# Substitutions in a nanobody designed against FliT

The target was the flagellar protein FliT from *Sedimentibacter*, although the sequence used may represent only one domain of it.

Target sequence: MENLFKSKLEAVERLNSFTREIAELSLKTDYDNVNSMVEKRNEYIVAVREIDEKIIKMNSINDTDEIKNIKKLINQSVQEIIEMDKQIRKNLSDEIKLVKAKLNEPASSLGQLNIKA

The binding site was a helical surface where charged and polar side chains surrounded a small hydrophobic patch. The binder was a nanobody (VHH) of 118 residues.

Starting sequence: EVQLLESGGGEVQPGGSLRLSCAASGFTISDVLTHWYRQAPGKQREWVSTITDSGRTAYAESVKGRFTISRDNAKNTLYLQMSSLRAEDTAVYYCARADFGNPPLDVWGQGTLVTVKP

Backbone model:
């Protein structure tokens, strides 16, 4: 159980770091690179979802001090991703409708980045 | 080869301070989660602290406010600054890297003993 939550934290941190690279590129108006990186980001999202599926199957309900704190770290990282996504969308909203179409994985997919505290 | 080497343990009076070091080789310490654990005689190993690749930190309730995890990326070294030490902090302290990617890789140091004399 603890190893799965650590795995989730690591995968979420990789997603966070990659999302930060996208956010930086969105300020430089490098639309071709932003678009390709958004497509690649789906691999990081899938990795997090696969770990969540394993966590659900384990059906553990007893949180150790470590698990409680790892969940807090996951929550912090996810909140940063959400804020960076808002900024990326704002930076692109006036200039790239096609990138928004490729981000047309439903907003529920990002909301389904399930970080259970 | 991926290795972790702890140092800085020793004997200290209650209320004293120690700084533990964990030198990493074979990987970049800021690319992964790193942790401190400890094991007191006759007890199970317990989690102490975590620092993420982005620099987020978390602490066990028993050490919060007294211990600080940090790293020096230029030296590729993880630290645990311990203050206000108590007898119950006596343990062998381990640094650990947990990489649960594919394939997963767990690496632990050999440990450094901290003794807080009553």

Residues are numbered sequentially along each chain, without an antibody numbering scheme. All structures and effects on binding were computed, and none was measured.

In the starting model, the nanobody's CDR1 and CDR3 loops met the target between N3 and E10. CDR2 reached target L9, E13 and the stretch from N69 to E80, while framework residues contacted target K6, D65, E66 and N69. Each round tested a substitution in the current lead, meaning the best design up to that point.

## Round 1: T52R

With T52R in CDR2, predicted affinity was far lower than for the starting design, which remained the current lead. The threonine had packed against target L9 and E13 and formed a hydrogen bond to E13. Arginine might seem a natural partner for that glutamate, but the variant could not be placed reliably on the target. Its long side chain probably did not fit.

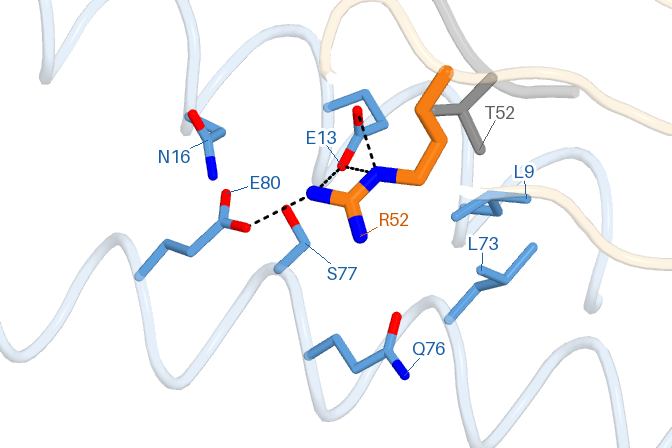
T52R near target L9, E13 and L73, with the old side chain in gray, the new one in orange and target residues in blue. Each close-up shows one of several predicted models, with close polar atoms joined by dashes; the text goes by what most predictions agree on, which may be fewer bonds.

## Round 2: T52K

T52K also ranked far lower and was discarded. Lysine is slimmer than arginine, but it too gave no dependable model of the complex. A positive charge apparently could not replace the compact shape and hydroxyl group that threonine presented to target L9 and E13.

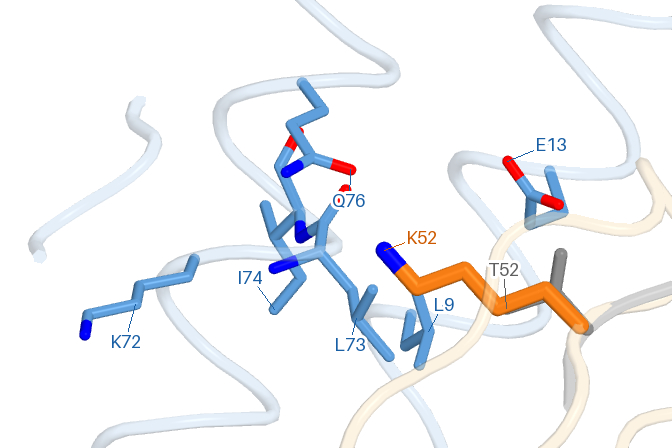
T52K superimposed on the earlier design's pose, with target L9, E13 and L73.

## Round 3: R56G

The CDR2 substitution R56G made predicted binding far weaker and was rejected. The arginine had formed salt bridges with target E13 and E80 while resting against L73, Q76 and S77. Glycine has no side chain to link these two stretches of the target, and the variant's binding position was uncertain.

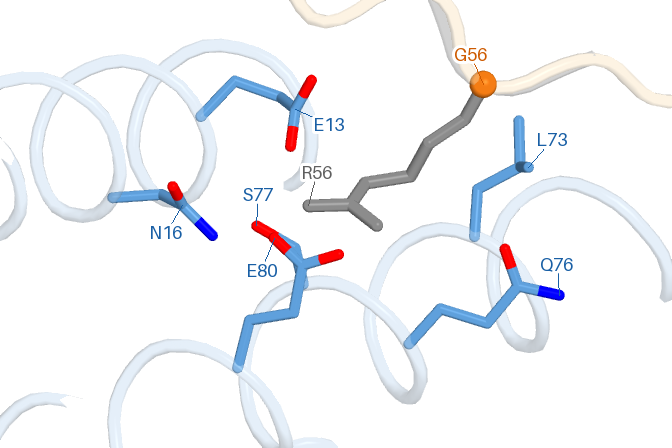
R56G overlaid on the earlier design's pose, with target E13, L73, Q76 and E80.

## Round 4: A58Y

A58Y, also in CDR2, scored far below the current lead, so alanine stayed. Its methyl group had been tucked against target N69 and L73, whereas tyrosine yielded no reliable complex. The two surfaces likely approached too closely here to admit an aromatic ring.

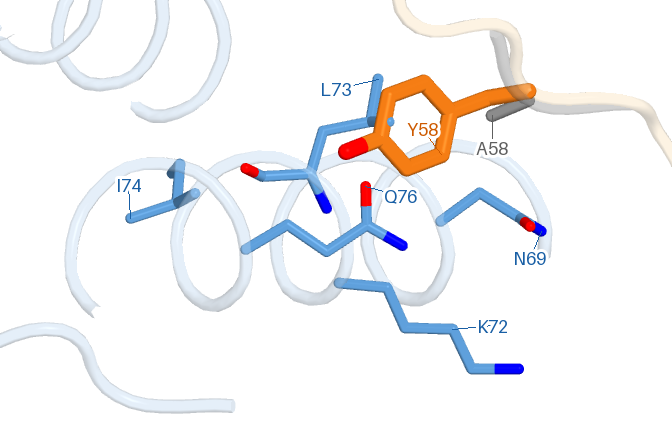
A58Y placed on the earlier design's pose, beside target N69, K72 and L73.

## Round 5: D53R

Predicted affinity was higher with D53R in CDR2, and this variant became the current lead. The aspartate had held a negative charge close to target E13. Arginine instead packed against E13 and S17, and a backbone hydrogen bond linked it to E13. Relief of the acidic repulsion plausibly outweighed the new proximity of like charges at target R14.

Neighboring contacts adjusted as well. Binder L33 gained a backbone hydrogen bond to target E10, and binder T52 reached target L73. Binder R56 lost its contacts with target E13, L73 and S77 but kept those with Q76 and E80.

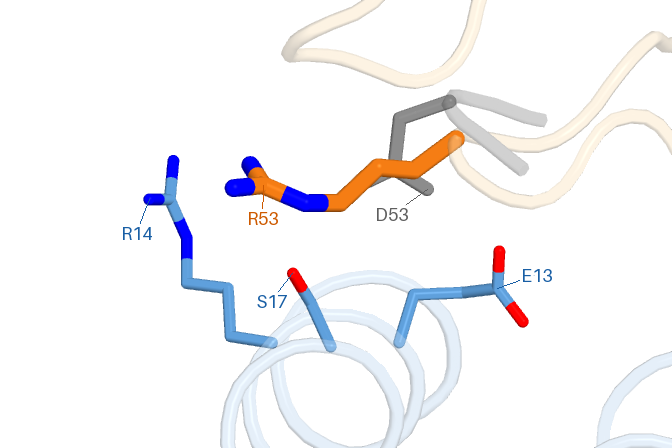
D53R beside target E13, R14 and S17.

## Round 6: R53T

R53T ranked about level with the current lead, which kept its arginine. Threonine preserved the backbone hydrogen bond to target E13 and added another hydrogen bond to it, but gave up the packing on E13 and S17. Binder F100 also lost contact with target S7 and E10. Because a neutral residue served as well as a positive one, the previous gain probably owed more to removing aspartate than to adding arginine.

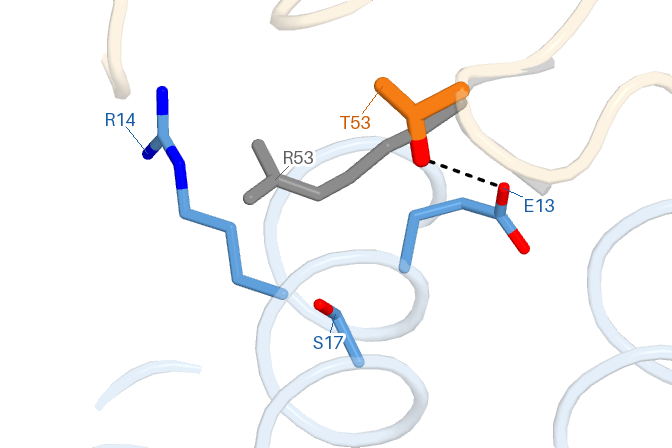
R53T with target E13, R14 and S17.

## Round 7: L33W

In CDR1, L33W lowered predicted affinity and was not kept. Leucine had lain against target K6, L9 and E10. Tryptophan still touched K6 and L9, but replaced the packing and backbone hydrogen bond at E10 with a different hydrogen bond. Binder Y37 lost its hydrogen bond to target K6 and its packing on E66, and binder T50 lost contact with target L73. The large ring may have displaced these neighbors, at a cost that new salt bridges from binder R53 and R56 did not repay.

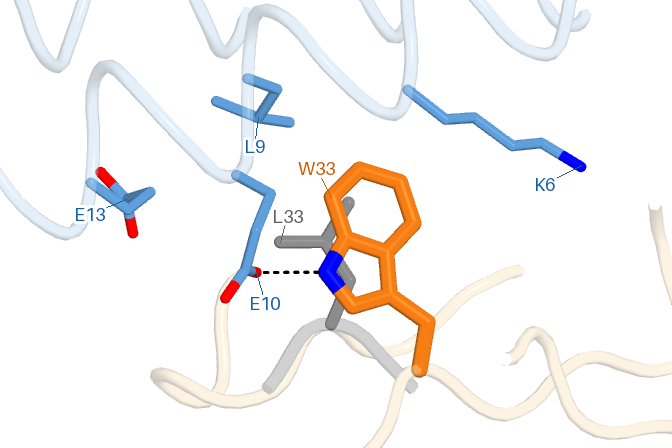
L33W among target K6, L9, E10 and E13.

## Round 8: D106F

The CDR3 substitution D106F ranked lower, leaving the current lead unchanged. Aspartate had formed a salt bridge with target K6, whereas phenylalanine only packed against it. Pairing with the lysine's charge appeared to be worth more here than nonpolar contact.

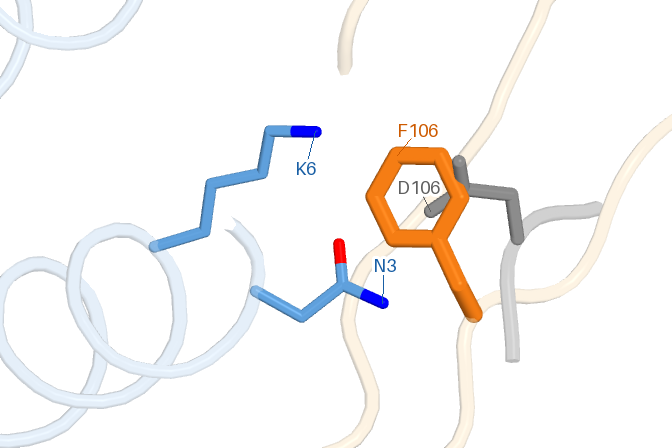
D106F near target N3 and K6.

## Round 9: F100R

Predicted binding was essentially unchanged by F100R in CDR3, and phenylalanine was retained. The ring had contacted target K6, S7 and E10, while arginine lay against E10 and R14. Attraction to the glutamate may have been offset by repulsion from the target's arginine.

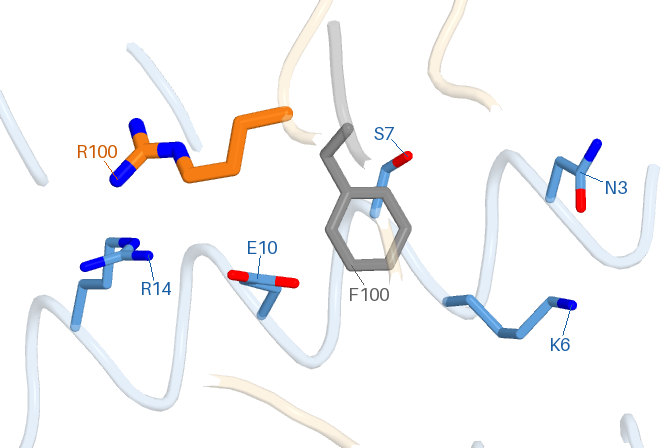
F100R with target K6, S7, E10 and R14.

## Round 10: T52H

T52H scored far below the current lead and was dropped. Threonine now touched target L9, E13 and L73 while keeping its hydrogen bond to E13. Histidine can also form hydrogen bonds, yet it produced no trustworthy binding arrangement. As with arginine and lysine, excess size was the simplest explanation.

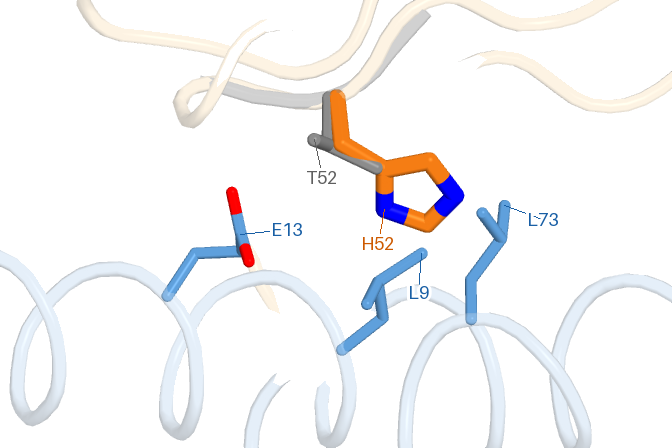
T52H superimposed on the earlier design's pose, with target L9, E13 and L73.

## Round 11: R56G

Tested again with D53R present, R56G still gave far lower predicted affinity and was rejected. The salt bridge to target E80 and the packing on Q76 disappeared, and glycine only grazed L73. The nanobody shifted, breaking hydrogen bonds between binder L33 and target E10 and between binder Y37 and target E66. Binder R53 also came near the like charge of target R20. These changes suggested that R56 helped position the whole nanobody.

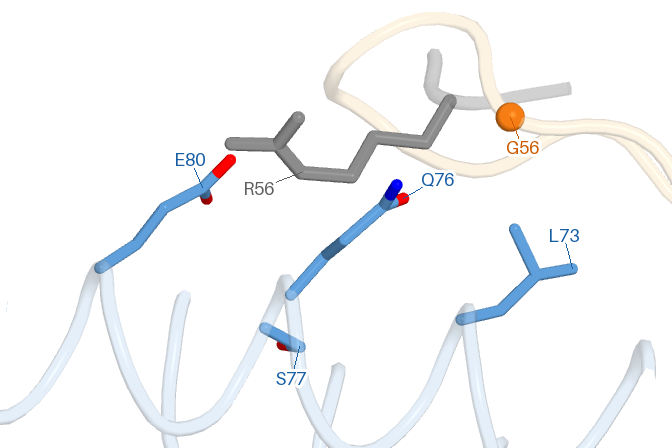
R56G beside target L73, Q76, S77 and E80.

## Round 12: A98F

A98F in CDR3 strengthened predicted binding and joined D53R in the current lead. Alanine had made no consistent contact with the target, but phenylalanine reached N3, K6 and S7. Binder F100 also gained contact with target I51. The ring probably filled unused space at the interface, where added bulk could bury more surface.

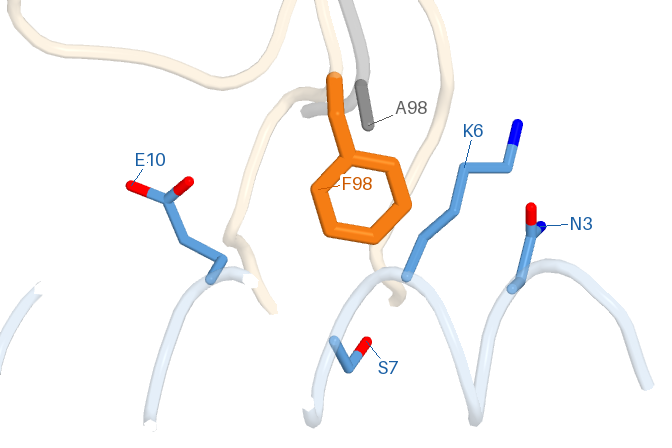
A98F with target N3, K6, S7 and E10.

## Round 13: R56Y

The R56Y variant ranked far lower, so arginine stayed. No reliable placement on the target emerged. Tyrosine offers bulk and a polar tip, but it cannot reproduce the salt bridge to target E80. Together with the glycine results, this pointed to a need for arginine's charge and flexible reach.

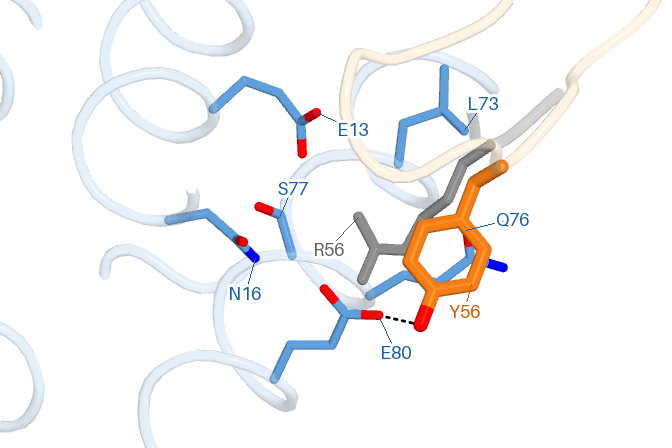
R56Y overlaid on the earlier design's pose, near target L73, Q76 and E80.

## Round 14: V32N

V32N in CDR1 scored about the same as the current lead and was not adopted. Valine had only brushed target E10, and asparagine made no persistent contact. Binder R53 exchanged a hydrogen bond to target S17 for a salt bridge with E10, while binder L33 lost its backbone hydrogen bond to E10. The result was consistent with a peripheral position whose indirect effects roughly canceled.

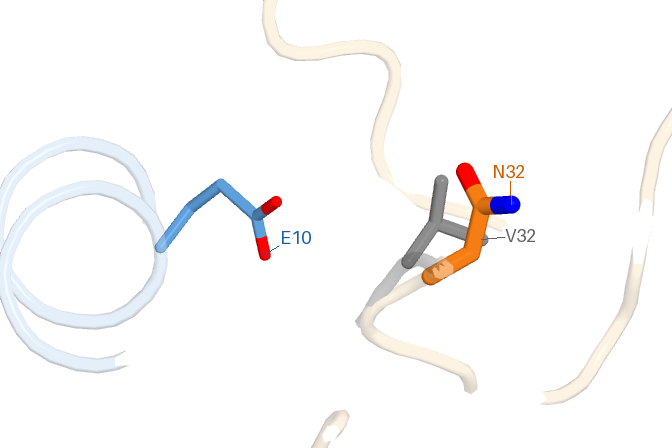
V32N near target E10.

## Round 15: T52K

Repeated with D53R and A98F in place, T52K again made predicted binding far weaker and was discarded. Threonine had kept its contacts with target L9, E13 and L73, whereas the lysine variant had no well-defined binding position. Gains elsewhere did not appear to ease the size restriction here.

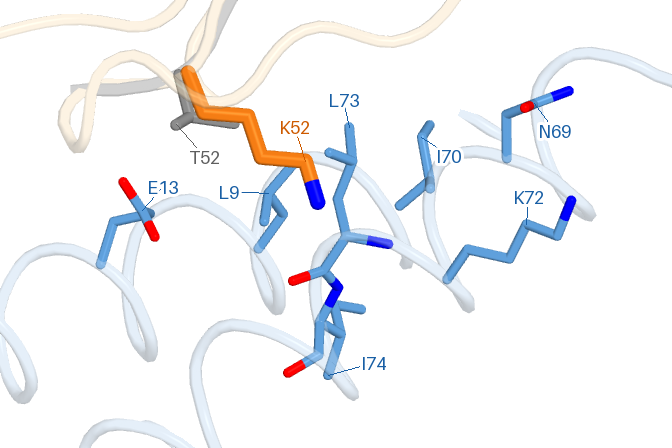
T52K placed on the earlier design's pose, among target L9, E13, I70 and L73.

## Round 16: F98E

Predicted affinity was far lower with F98E, and the current lead kept phenylalanine. Glutamate touched target K6 without forming a salt bridge, and the contacts with N3 and S7 were lost. Binder D106 also lost its salt bridge to K6, and binder F100 its contact with target I51. A second acid near that lysine may have disturbed the existing ion pair while offering less packing surface than the ring.

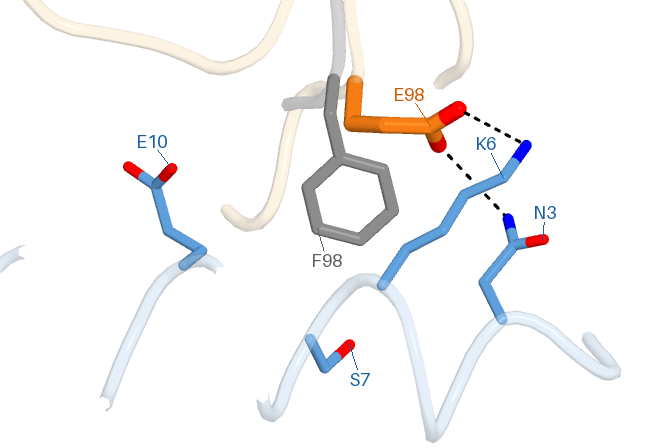
F98E beside target N3, K6, S7 and E10.

## Round 17: R53P

R53P ranked higher and was carried forward with A98F. Proline kept the packing against target E13 but gave up the backbone hydrogen bond to it and the hydrogen bond to S17. In CDR3, binder F100 gained target N3 and K6 and left R14, while binder F98 lost target N3 and S7. These contacts alone did not explain the gain. Proline may have stiffened CDR2 in a suitable shape while, like arginine and threonine, keeping negative charge away from E13.

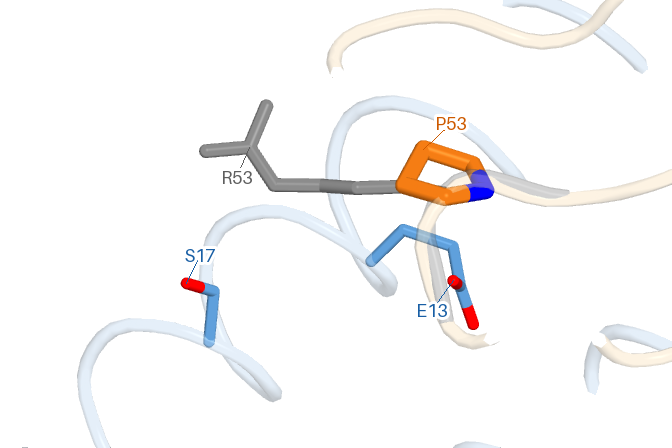
R53P with target E13 and S17.

## Round 18: F100L

F100L scored below the current lead and was not kept. Phenylalanine had covered target N3, K6, S7 and E10. Leucine retained S7 and E10 but traded the others for target A11, R14 and I51. Binder F98 regained target N3 and S7, while binder D99 came close to the like charge of target E10. That repulsion may have contributed to the loss. Since arginine had been tolerated in an earlier lead, the result did not establish a strict need for a ring.

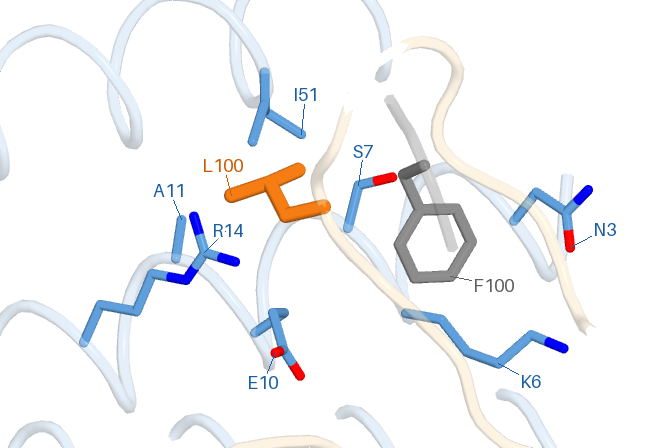
F100L among target N3, K6, S7, E10, R14 and I51.

## The final design and what the predictions favored

The best design was the round 17 variant, D53P/A98F relative to the start. It ranked far higher than the starting design, and its interface was predicted with confidence.

Final sequence: EVQLLESGGGEVQPGGSLRLSCAASGFTISDVLTHWYRQAPGKQREWVSTITPSGRTAYAESVKGRFTISRDNAKNTLYLQMSSLRAEDTAVYYCARFDFGNPPLDVWGQGTLVTVKP

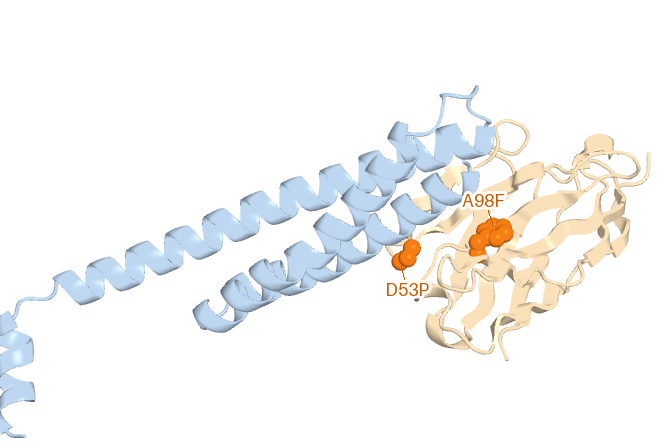
The whole final complex, with the target in pale blue, the binder in pale orange and the side chains that differ from the start as orange spheres.

In CDR2, the predictions favored small side chains against the target's leucines: threonine at position 52, touching L9 and L73 and hydrogen bonding to E13, and alanine at 58, against N69 and L73. They also favored arginine at 56 to reach target E80, and a residue without negative charge at 53, where proline ranked highest among those tried.

Around target K6, they favored leucine at binder position 33, phenylalanine at 98 and an aspartate salt bridge from 106. Phenylalanine suited position 100, although arginine matched it in an earlier lead. Binder H35, Y37, W47, S54 and E61 also contributed modelled contacts, but their preferences went untested.

The changes to avoid, according to these predictions, were larger side chains at binder positions 33, 52 and 58, acids at 53 and 98, leucine at 100, and loss of the charges at 56 and 106. Added bulk was favored at position 98, where the original side chain fell short of the target, and strongly disfavored at 52 and 58, where small residues already met it.